The starting design was an antibody Fv directed at a nucleotidyltransferase-like protein from Nocardiopsaceae. All structures and outcomes here were computed rather than measured, with each mutation's effect inferred from a modelled complex. Numbering is sequential along each chain.

Target: MNTQLTLRQHPLIRALTELDLPVTDYVIAGSGPLLAHGIRDEVSDLDIVTRGPAWELAQTMGPLSTAPWEDVQRVLLRRGHLEVLNGWFPSTWDVDEFIDNRVVIDDLPFAPLDRVLQWKRTLGRAKDLDDIDAILRYLTRSPLPPTVHPSHP

Starting design: VH: QVQLVQSGAEVRKPGASVTVSCKTSGYTFTDYPIVWVRQAPGQGLEWMGVINPKNGAAYFAQKFKGRVTLTRDTSTSTVFMELSSLRSDDTAIYYCARQEFLDYDGSDLKIFDFWGQGTLVTVSS VL: DIVMTQSPLSLPVTPGEAASISCRSSQSELGELVPTYVDWYLQKPGQSPQLLIYLTSNRFTGVPHRFSGSGSGTEFTLKISRVEAEDVGVYYCMQDDLESTFGQGTKVEIK

A model of the two together, with the target as the first chain:
Amino acid sequence: MNTQLTLRQHPLIRALTELDLPVTDYVIAGSGPLLAHGIRDEVSDLDIVTRGPAWELAQTMGPLSTAPWEDVQRVLLRRGHLEVLNGWFPSTWDVDEFIDNRVVIDDLPFAPLDRVLQWKRTLGRAKDLDDIDAILRYLTRSPLPPTVHPSHP
Amino acid sequence: QVQLVQSGAEVRKPGASVTVSCKTSGYTFTDYPIVWVRQAPGQGLEWMGVINPKNGAAYFAQKFKGRVTLTRDTSTSTVFMELSSLRSDDTAIYYCARQEFLDYDGSDLKIFDFWGQGTLVTVSS
Amino acid sequence: DIVMTQSPLSLPVTPGEAASISCRSSQSELGELVPTYVDWYLQKPGQSPQLLIYLTSNRFTGVPHRFSGSGSGTEFTLKISRVEAEDVGVYYCMQDDLESTFGQGTKVEIK
Repeated sequence: MNTQLTLRQHPLIRALTELDLPVTDYVIAGSGPLLAHGIRDEVSDLDIVTRGPAWELAQTMGPLSTAPWEDVQRVLLRRGHLEVLNGWFPSTWDVDEFIDNRVVIDDLPFAPLDRVLQWKRTLGRAKDLDDIDAILRYLTRSPLPPTVHPSHP
Repeated sequence: QVQLVQSGAEVRKPGASVTVSCKTSGYTFTDYPIVWVRQAPGQGLEWMGVINPKNGAAYFAQKFKGRVTLTRDTSTSTVFMELSSLRSDDTAIYYCARQEFLDYDGSDLKIFDFWGQGTLVTVSS
Repeated sequence: DIVMTQSPLSLPVTPGEAASISCRSSQSELGELVPTYVDWYLQKPGQSPQLLIYLTSNRFTGVPHRFSGSGSGTEFTLKISRVEAEDVGVYYCMQDDLESTFGQGTKVEIK
């Protein structure tokens, strides 16, 4: 995918990289992977699942609050367009396993598309169904994703 | 009655290090970051860095990375700023201040609502 | 990196006159993701800085109503409707990003 210049130039991606968080201690979740793969040209927000030093730095950058769901805490940055979290929805995911199974695109860590499908299917909102359809169409057009993960159907 | 009380004036030679302390009282120490700002003679205010006393995490202005260290002692409600490899242009008054995040939805905005009295550090060759 | 530019840098005033201080921020490459608010600080002679105005227009606790702030985008103004002798000092605007950036300061003094 020839989007390295455009991905890193995206305002939200630049806002994230300017935080200078240790890249081994976070993963970009939510709809961020759709942006990275070119499935979507725009996203309104980035959701950043963090641990250890990355989570500690975020708490210095902005106020700590409780995410709307369950036992997850968050720090909202960049006028709320960056949501930095110490866990993921809908429940307590294994944060270390989530971060360690990242897909690296343009030297940035993203959640794999199969995990994106999992939580979007669980959420089931209208926009999530649209995203699921877009992901599935992408996977059938691209025989190999950027990771070593075979496309389904 | 929030108070931030800093240690006394310091004199150092170029190449040395200096540590300025900032003892806080009148509030819960771990609930508010502490920022450091300096002011060279006849100059304006310059942001140096910030520490979260709860976990000790800190970040710094790019100009000071590698030379400034921020630490805290929660048992004494005190923050310490160490500046190393001193140069004559590090002569300044160094302030600590309490940072309060504004409770504004989605905002990472902040104010510096209470300030220490300042500590003069003189670096003379 | 945001640069904050104040004007004027020196402002002699007669007591009872109005005073106006301008502050301009450089445009960030992050655009609308950077907050477009400023805070104003006053440093009286021999004292530490003190907060006057936050979020562009809100007076901090105990600040007299003769102080007012306004602005949007990259242009901001602090006004003192009737300057008093106790208002002398250096006024700084500040804009938040990851690093907080102060303007150069405007020295207000009695002429």

Heavy CDR-H2 lay along the target helix bearing E56, T60 and M61, while CDR-H3 reached target P63 and the stretch from L77 to G80. Light CDR-L1 covered the helix around target R14 and A15. In CDR-L3, light L98 rested against target L19 and M61, and light D97 formed a salt bridge with target R78.

## Step 1: heavy 58, light 34

The predicted effect of A to M at heavy position 58 and V to Y at light position 34, judged against the starting design, was neutral. Heavy 58 still only grazed target L57. The tyrosine lay more fully against target R78 and R79, but light L33 lost target H81, possibly offsetting that gain. Neither mutation was kept.

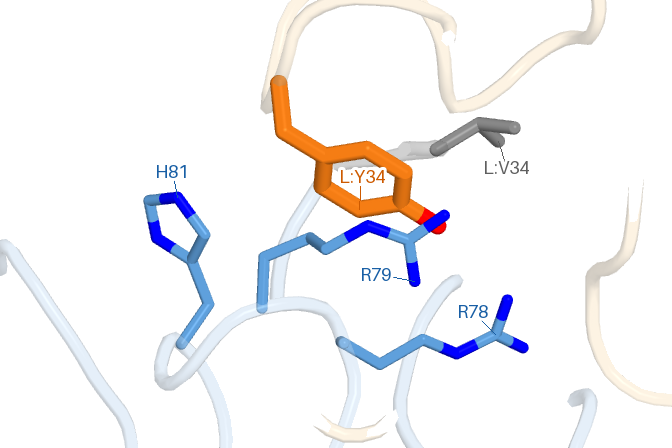
V to Y at light 34 near target R78, R79 and H81, with the old binder overlaid on the new pose (old side chain gray, new orange, target blue). Dashes in these pictures mark polar contacts in a single prediction; the text counts only contacts that most of the models share.

## Step 2: heavy 50 and 101, light 33 and 98

This step combined V to L at heavy 50, F to Y at heavy 101, L to M at light 33 and L to W at light 98. Versus the starting design, it was predicted to bind far worse. No reliable pose emerged. All four original residues touched the target, so altering their shapes may have spoiled a close fit.

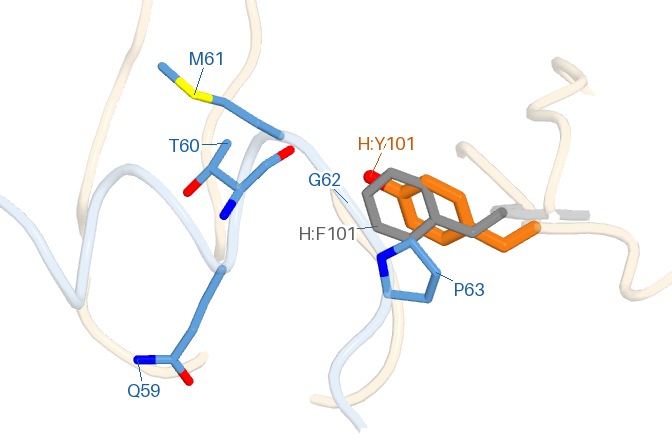
F to Y at heavy 101, overlaid on the earlier pose beside target Q59 to P63.

## Step 3: heavy 104, light 29

Relative to the starting design, Y to P at heavy 104 with E to F at light 29 strengthened the predicted association. The proline brushed target P63 to S65, where tyrosine had made no steady contact. Light 29 gave up its salt bridge to target R14, but its ring lay against both R14 and E18, plausibly using their aliphatic stems. This variant became the current lead.

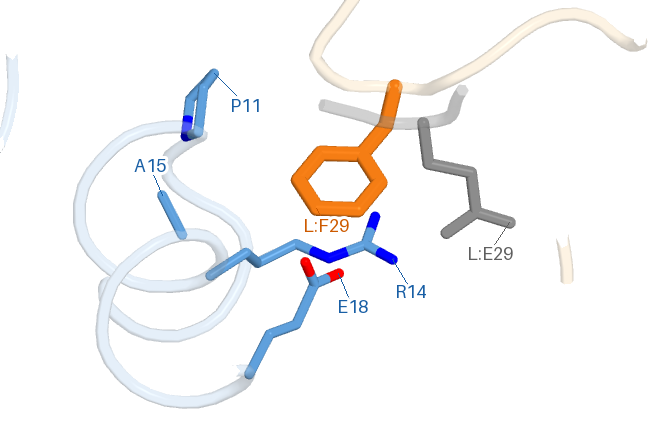
E to F at light 29 beside target P11, R14, A15 and E18.

## Step 4: heavy 59 and 101

Per the model, Y to L at heavy 59 with F to L at heavy 101 probably lowered affinity sharply. The complex could not be placed with confidence. The two rings had covered target L57 and T60 to P63, a surface that leucines may be too small to span.

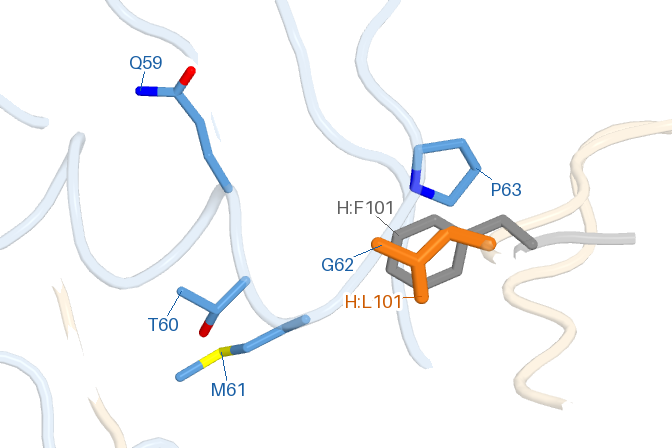
F to L at heavy 101 with target Q59 to P63.

## Step 5: heavy 106, light 31

The computed effect of G to L at heavy 106 and G to A at light 31, against the current lead, was an improvement, and both were carried forward. The leucine only skimmed target R79, and the alanine made no steady contact. However, heavy S107 gained contact with target L76 and L77 and a hydrogen bond to the R79 backbone. Replacing flexible glycines may have helped by reshaping the loops.

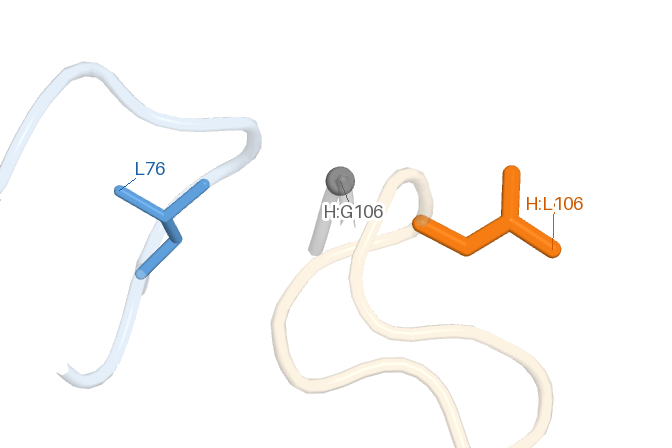
G to L at heavy 106 near target L76.

## Step 6: heavy 101 and 108

Versus the current lead, F to G at heavy 101 with D to S at heavy 108 was predicted to bind far worse. The model found no dependable pose. Glycine removed the ring that had covered target M61 to P63, and serine may have been too short to replace the aspartate's hydrogen bond to the target R78 backbone.

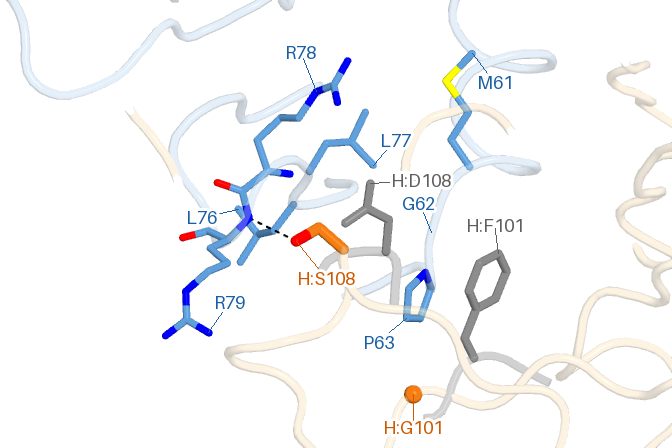
F to G at heavy 101 and D to S at heavy 108, with target M61 to P63 and L76 to R79.

## Step 7: heavy 111, light 32

Relative to the current lead, I to R at heavy 111 and E to P at light 32 left the modelled association about the same. Neither position touched the target steadily before or after, which probably explains the tolerance. The lead was unchanged.

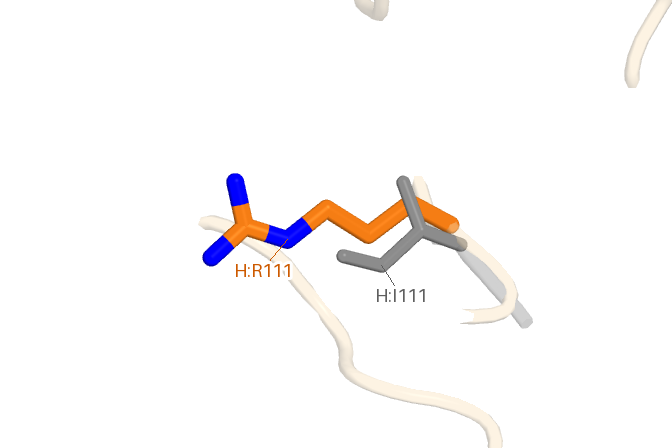
I to R at heavy 111, with no target residue close enough to draw.

## Step 8: heavy 50, light 97

Per the model, V to A at heavy 50 with D to Y at light 97 probably reduced affinity greatly. Alanine hardly reached target T60, which valine had rested against. Tyrosine still touched target R78 but could not form the salt bridge. Either loss could have been responsible.

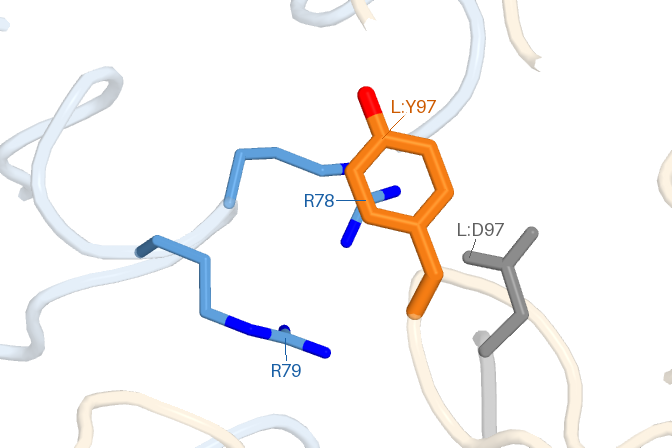
D to Y at light 97 beside target R78 and R79.

## Step 9: heavy 50, 52 and 104, light 33

The mutations were V to L at heavy 50, N to L at heavy 52, P to S at heavy 104 and L to Q at light 33. Their predicted effect on binding, judged against the current lead, was a large reduction. Heavy 50 kept target T60, heavy 52 shifted from T60 to Q59, and heavy 104 remained peripheral. Light 33 lost its contact with target L12 and its backbone hydrogen bond to H81, suggesting that polar glutamine suited this spot poorly.

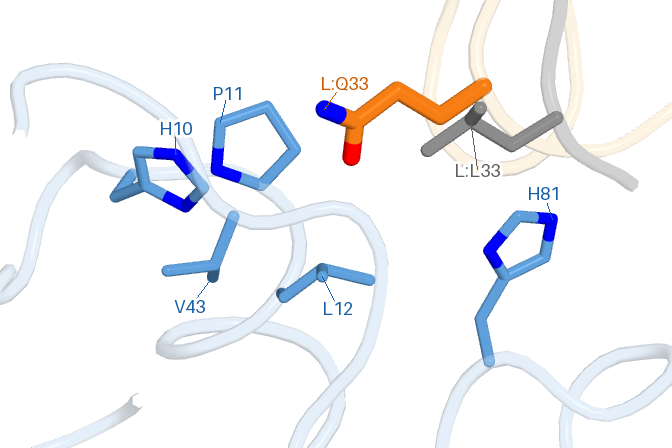
L to Q at light 33 among target H10, P11, L12, V43 and H81.

## Step 10: heavy 104 and 107

Versus the current lead, P back to Y at heavy 104 with S to D at heavy 107 was expected to bind far worse. The tyrosine leaned on target P63, and the aspartate gained a salt bridge to target R79. But heavy 107 lost target L76, L77 and its hydrogen bond to the R79 backbone. Those losses, or the removal of proline's rigidity, may have outweighed the charge pairing.

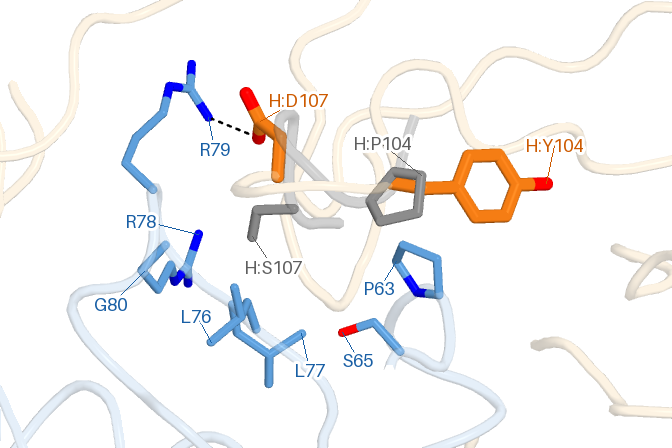
P to Y at heavy 104 and S to D at heavy 107, with target P63, S65 and L76 to G80.

## Step 11: light 33 and 97

Relative to the current lead, L to P at light 33 with D to E at light 97 greatly weakened the predicted association. Glutamate bridged to target R79 as well as R78. Proline, which is compact and has no backbone NH, lost target L12 and H81, and that seems the likelier cause.

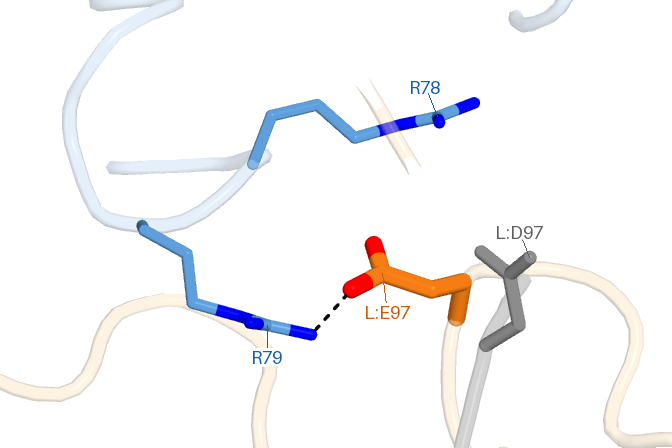
D to E at light 97 beside target R78 and R79.

## Step 12: heavy 55, light 37

Per the model, N to D at heavy 55 with Y to D at light 37 probably cut affinity steeply. The binding mode became uncertain. The asparagine had hydrogen-bonded to the target E56 backbone, whereas aspartate lacks that donor and could repel the glutamate. Light 37 also lost the tyrosine that had lain against and hydrogen-bonded to target R79.

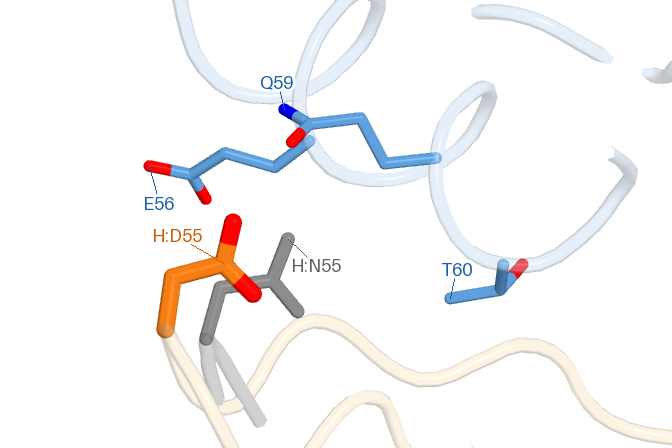
N to D at heavy 55 near target E56, Q59 and T60.

## Step 13: heavy 99, 107 and 108, light 34

This step made Q to I at heavy 99, S to H at heavy 107, D to M at heavy 108 and V to L at light 34. Against the current lead, the computed effect on binding was a reduction. Light 34 added contact with target R79, while heavy 99 and V50 lost touch with target T60. Histidine moved off target L76 and L77. Methionine reached target P63 and L76 but gave up the hydrogen bond to the R78 backbone, perhaps a poor trade.

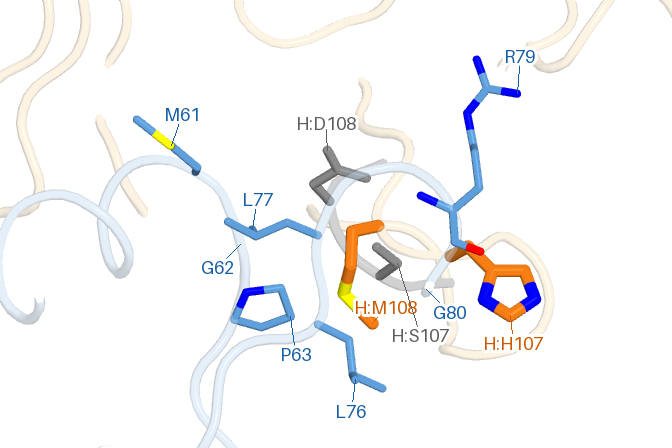
S to H at heavy 107 and D to M at heavy 108, with target M61 to P63, L76, L77, R79 and G80.

## Step 14: heavy 33, 99 and 105, light 100

The mutations were P to N at heavy 33, Q to V at heavy 99, D to N at heavy 105 and S to A at light 100. Versus the current lead, the variant was predicted to bind better, and all four were kept.

Where proline had grazed target T60, heavy N33 hydrogen-bonded to the backbone of Q59 and T60, and heavy N52 also bonded to the Q59 backbone. These bonds plausibly outweighed the T60 contacts lost by heavy A57 and Y59, though no mutation was tested alone. Heavy N105 lightly touched target S65, R74 and L76, while heavy V99 and light A100 made no steady contact.

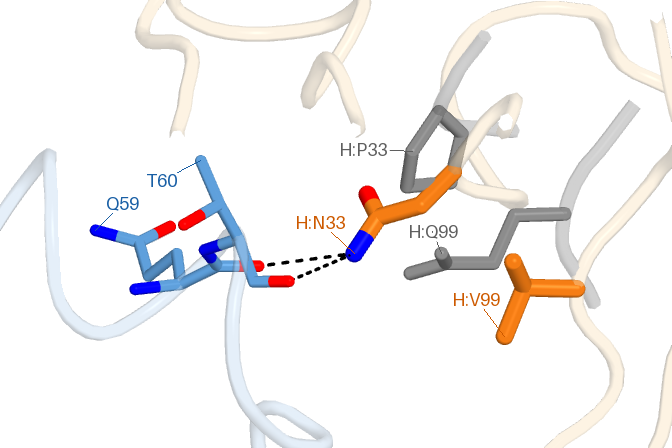
P to N at heavy 33 and Q to V at heavy 99, with target Q59 and T60.

## Step 15: heavy 52, light 29

Relative to the current lead, N to S at heavy 52 with F to Y at light 29 made little difference to the predicted association. The shorter serine lost the hydrogen bond to target Q59, while tyrosine added bonds to target E18 and the A15 backbone. The effects may have cancelled, and neither mutation was kept.

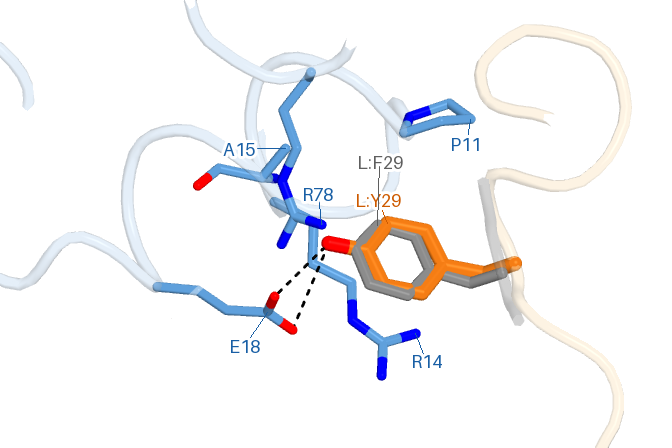
F to Y at light 29 with target P11, R14, A15, E18 and R78.

## Step 16: light 30 and 98

Per the model, L to A at light 30 with L to D at light 98 probably lowered affinity substantially. Alanine lost target P11, A15 and R78. Aspartate formed a salt bridge with target R78, but left the hydrophobic L19 and M61 and sat near the like charge of E18, apparently a bad exchange.

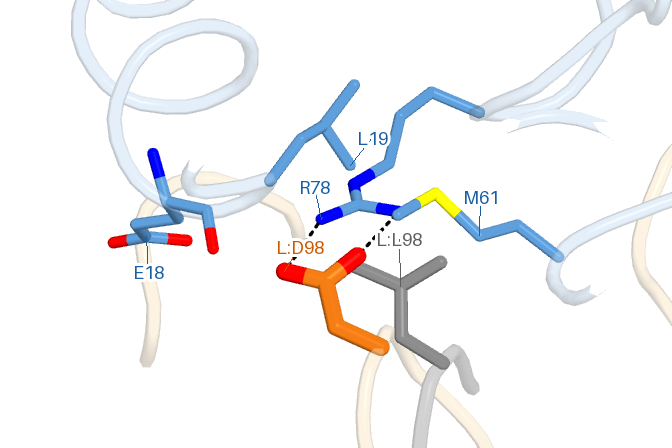
L to D at light 98 among target E18, L19, M61 and R78.

## What the target wants

The best design came from step 14 and carried the mutations of steps 3, 5 and 14. It was predicted to bind far better than the start, with a confidently modelled interface.

Final design: VH: QVQLVQSGAEVRKPGASVTVSCKTSGYTFTDYNIVWVRQAPGQGLEWMGVINPKNGAAYFAQKFKGRVTLTRDTSTSTVFMELSSLRSDDTAIYYCARVEFLDPNLSDLKIFDFWGQGTLVTVSS VL: DIVMTQSPLSLPVTPGEAASISCRSSQSFLAELVPTYVDWYLQKPGQSPQLLIYLTSNRFTGVPHRFSGSGSGTEFTLKISRVEAEDVGVYYCMQDDLEATFGQGTKVEIK

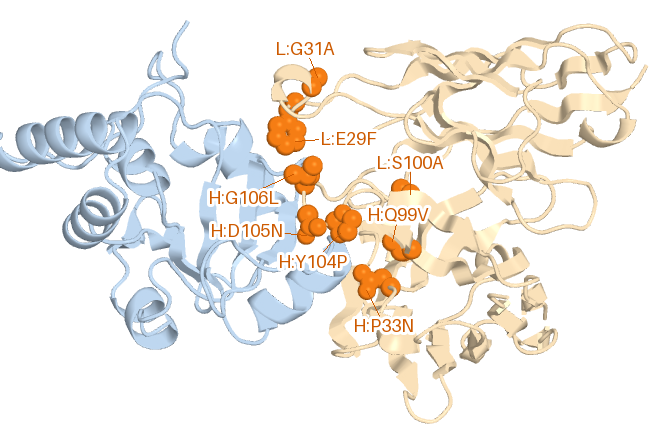
The final complex, with the target pale blue, the binder pale orange and the changed side chains as orange spheres.

Because mutations always came in groups, preferences at single positions are inferences. On the heavy chain, the predictions favored neutral hydrogen-bond donors facing the target backbone at E56, Q59 and T60, supplied by N33, N52 and N55. They also favored V50 against target T60 and rings at heavy 59 and 101 over target L57 to P63. Every variant that replaced heavy F101 lost a reliable pose. In CDR-H3, they favored P104, a small S107 beside target R79, and D108 bonded to the backbone of R78 and R79.

On the light chain, they favored an aromatic residue at 29 across target R14 and E18, and leucines at 30, 33 and 98 against target A15, L12 and L19 respectively. Target R78 and R79 were well served by an acid at light 97 and by light Y37.

The predictions argued against shrinking these hydrophobic side chains, making them polar, or placing new acids near target E18 or E56. Added salt bridges to target R78 or R79 never rescued a variant that had given up close contacts or hydrogen bonds.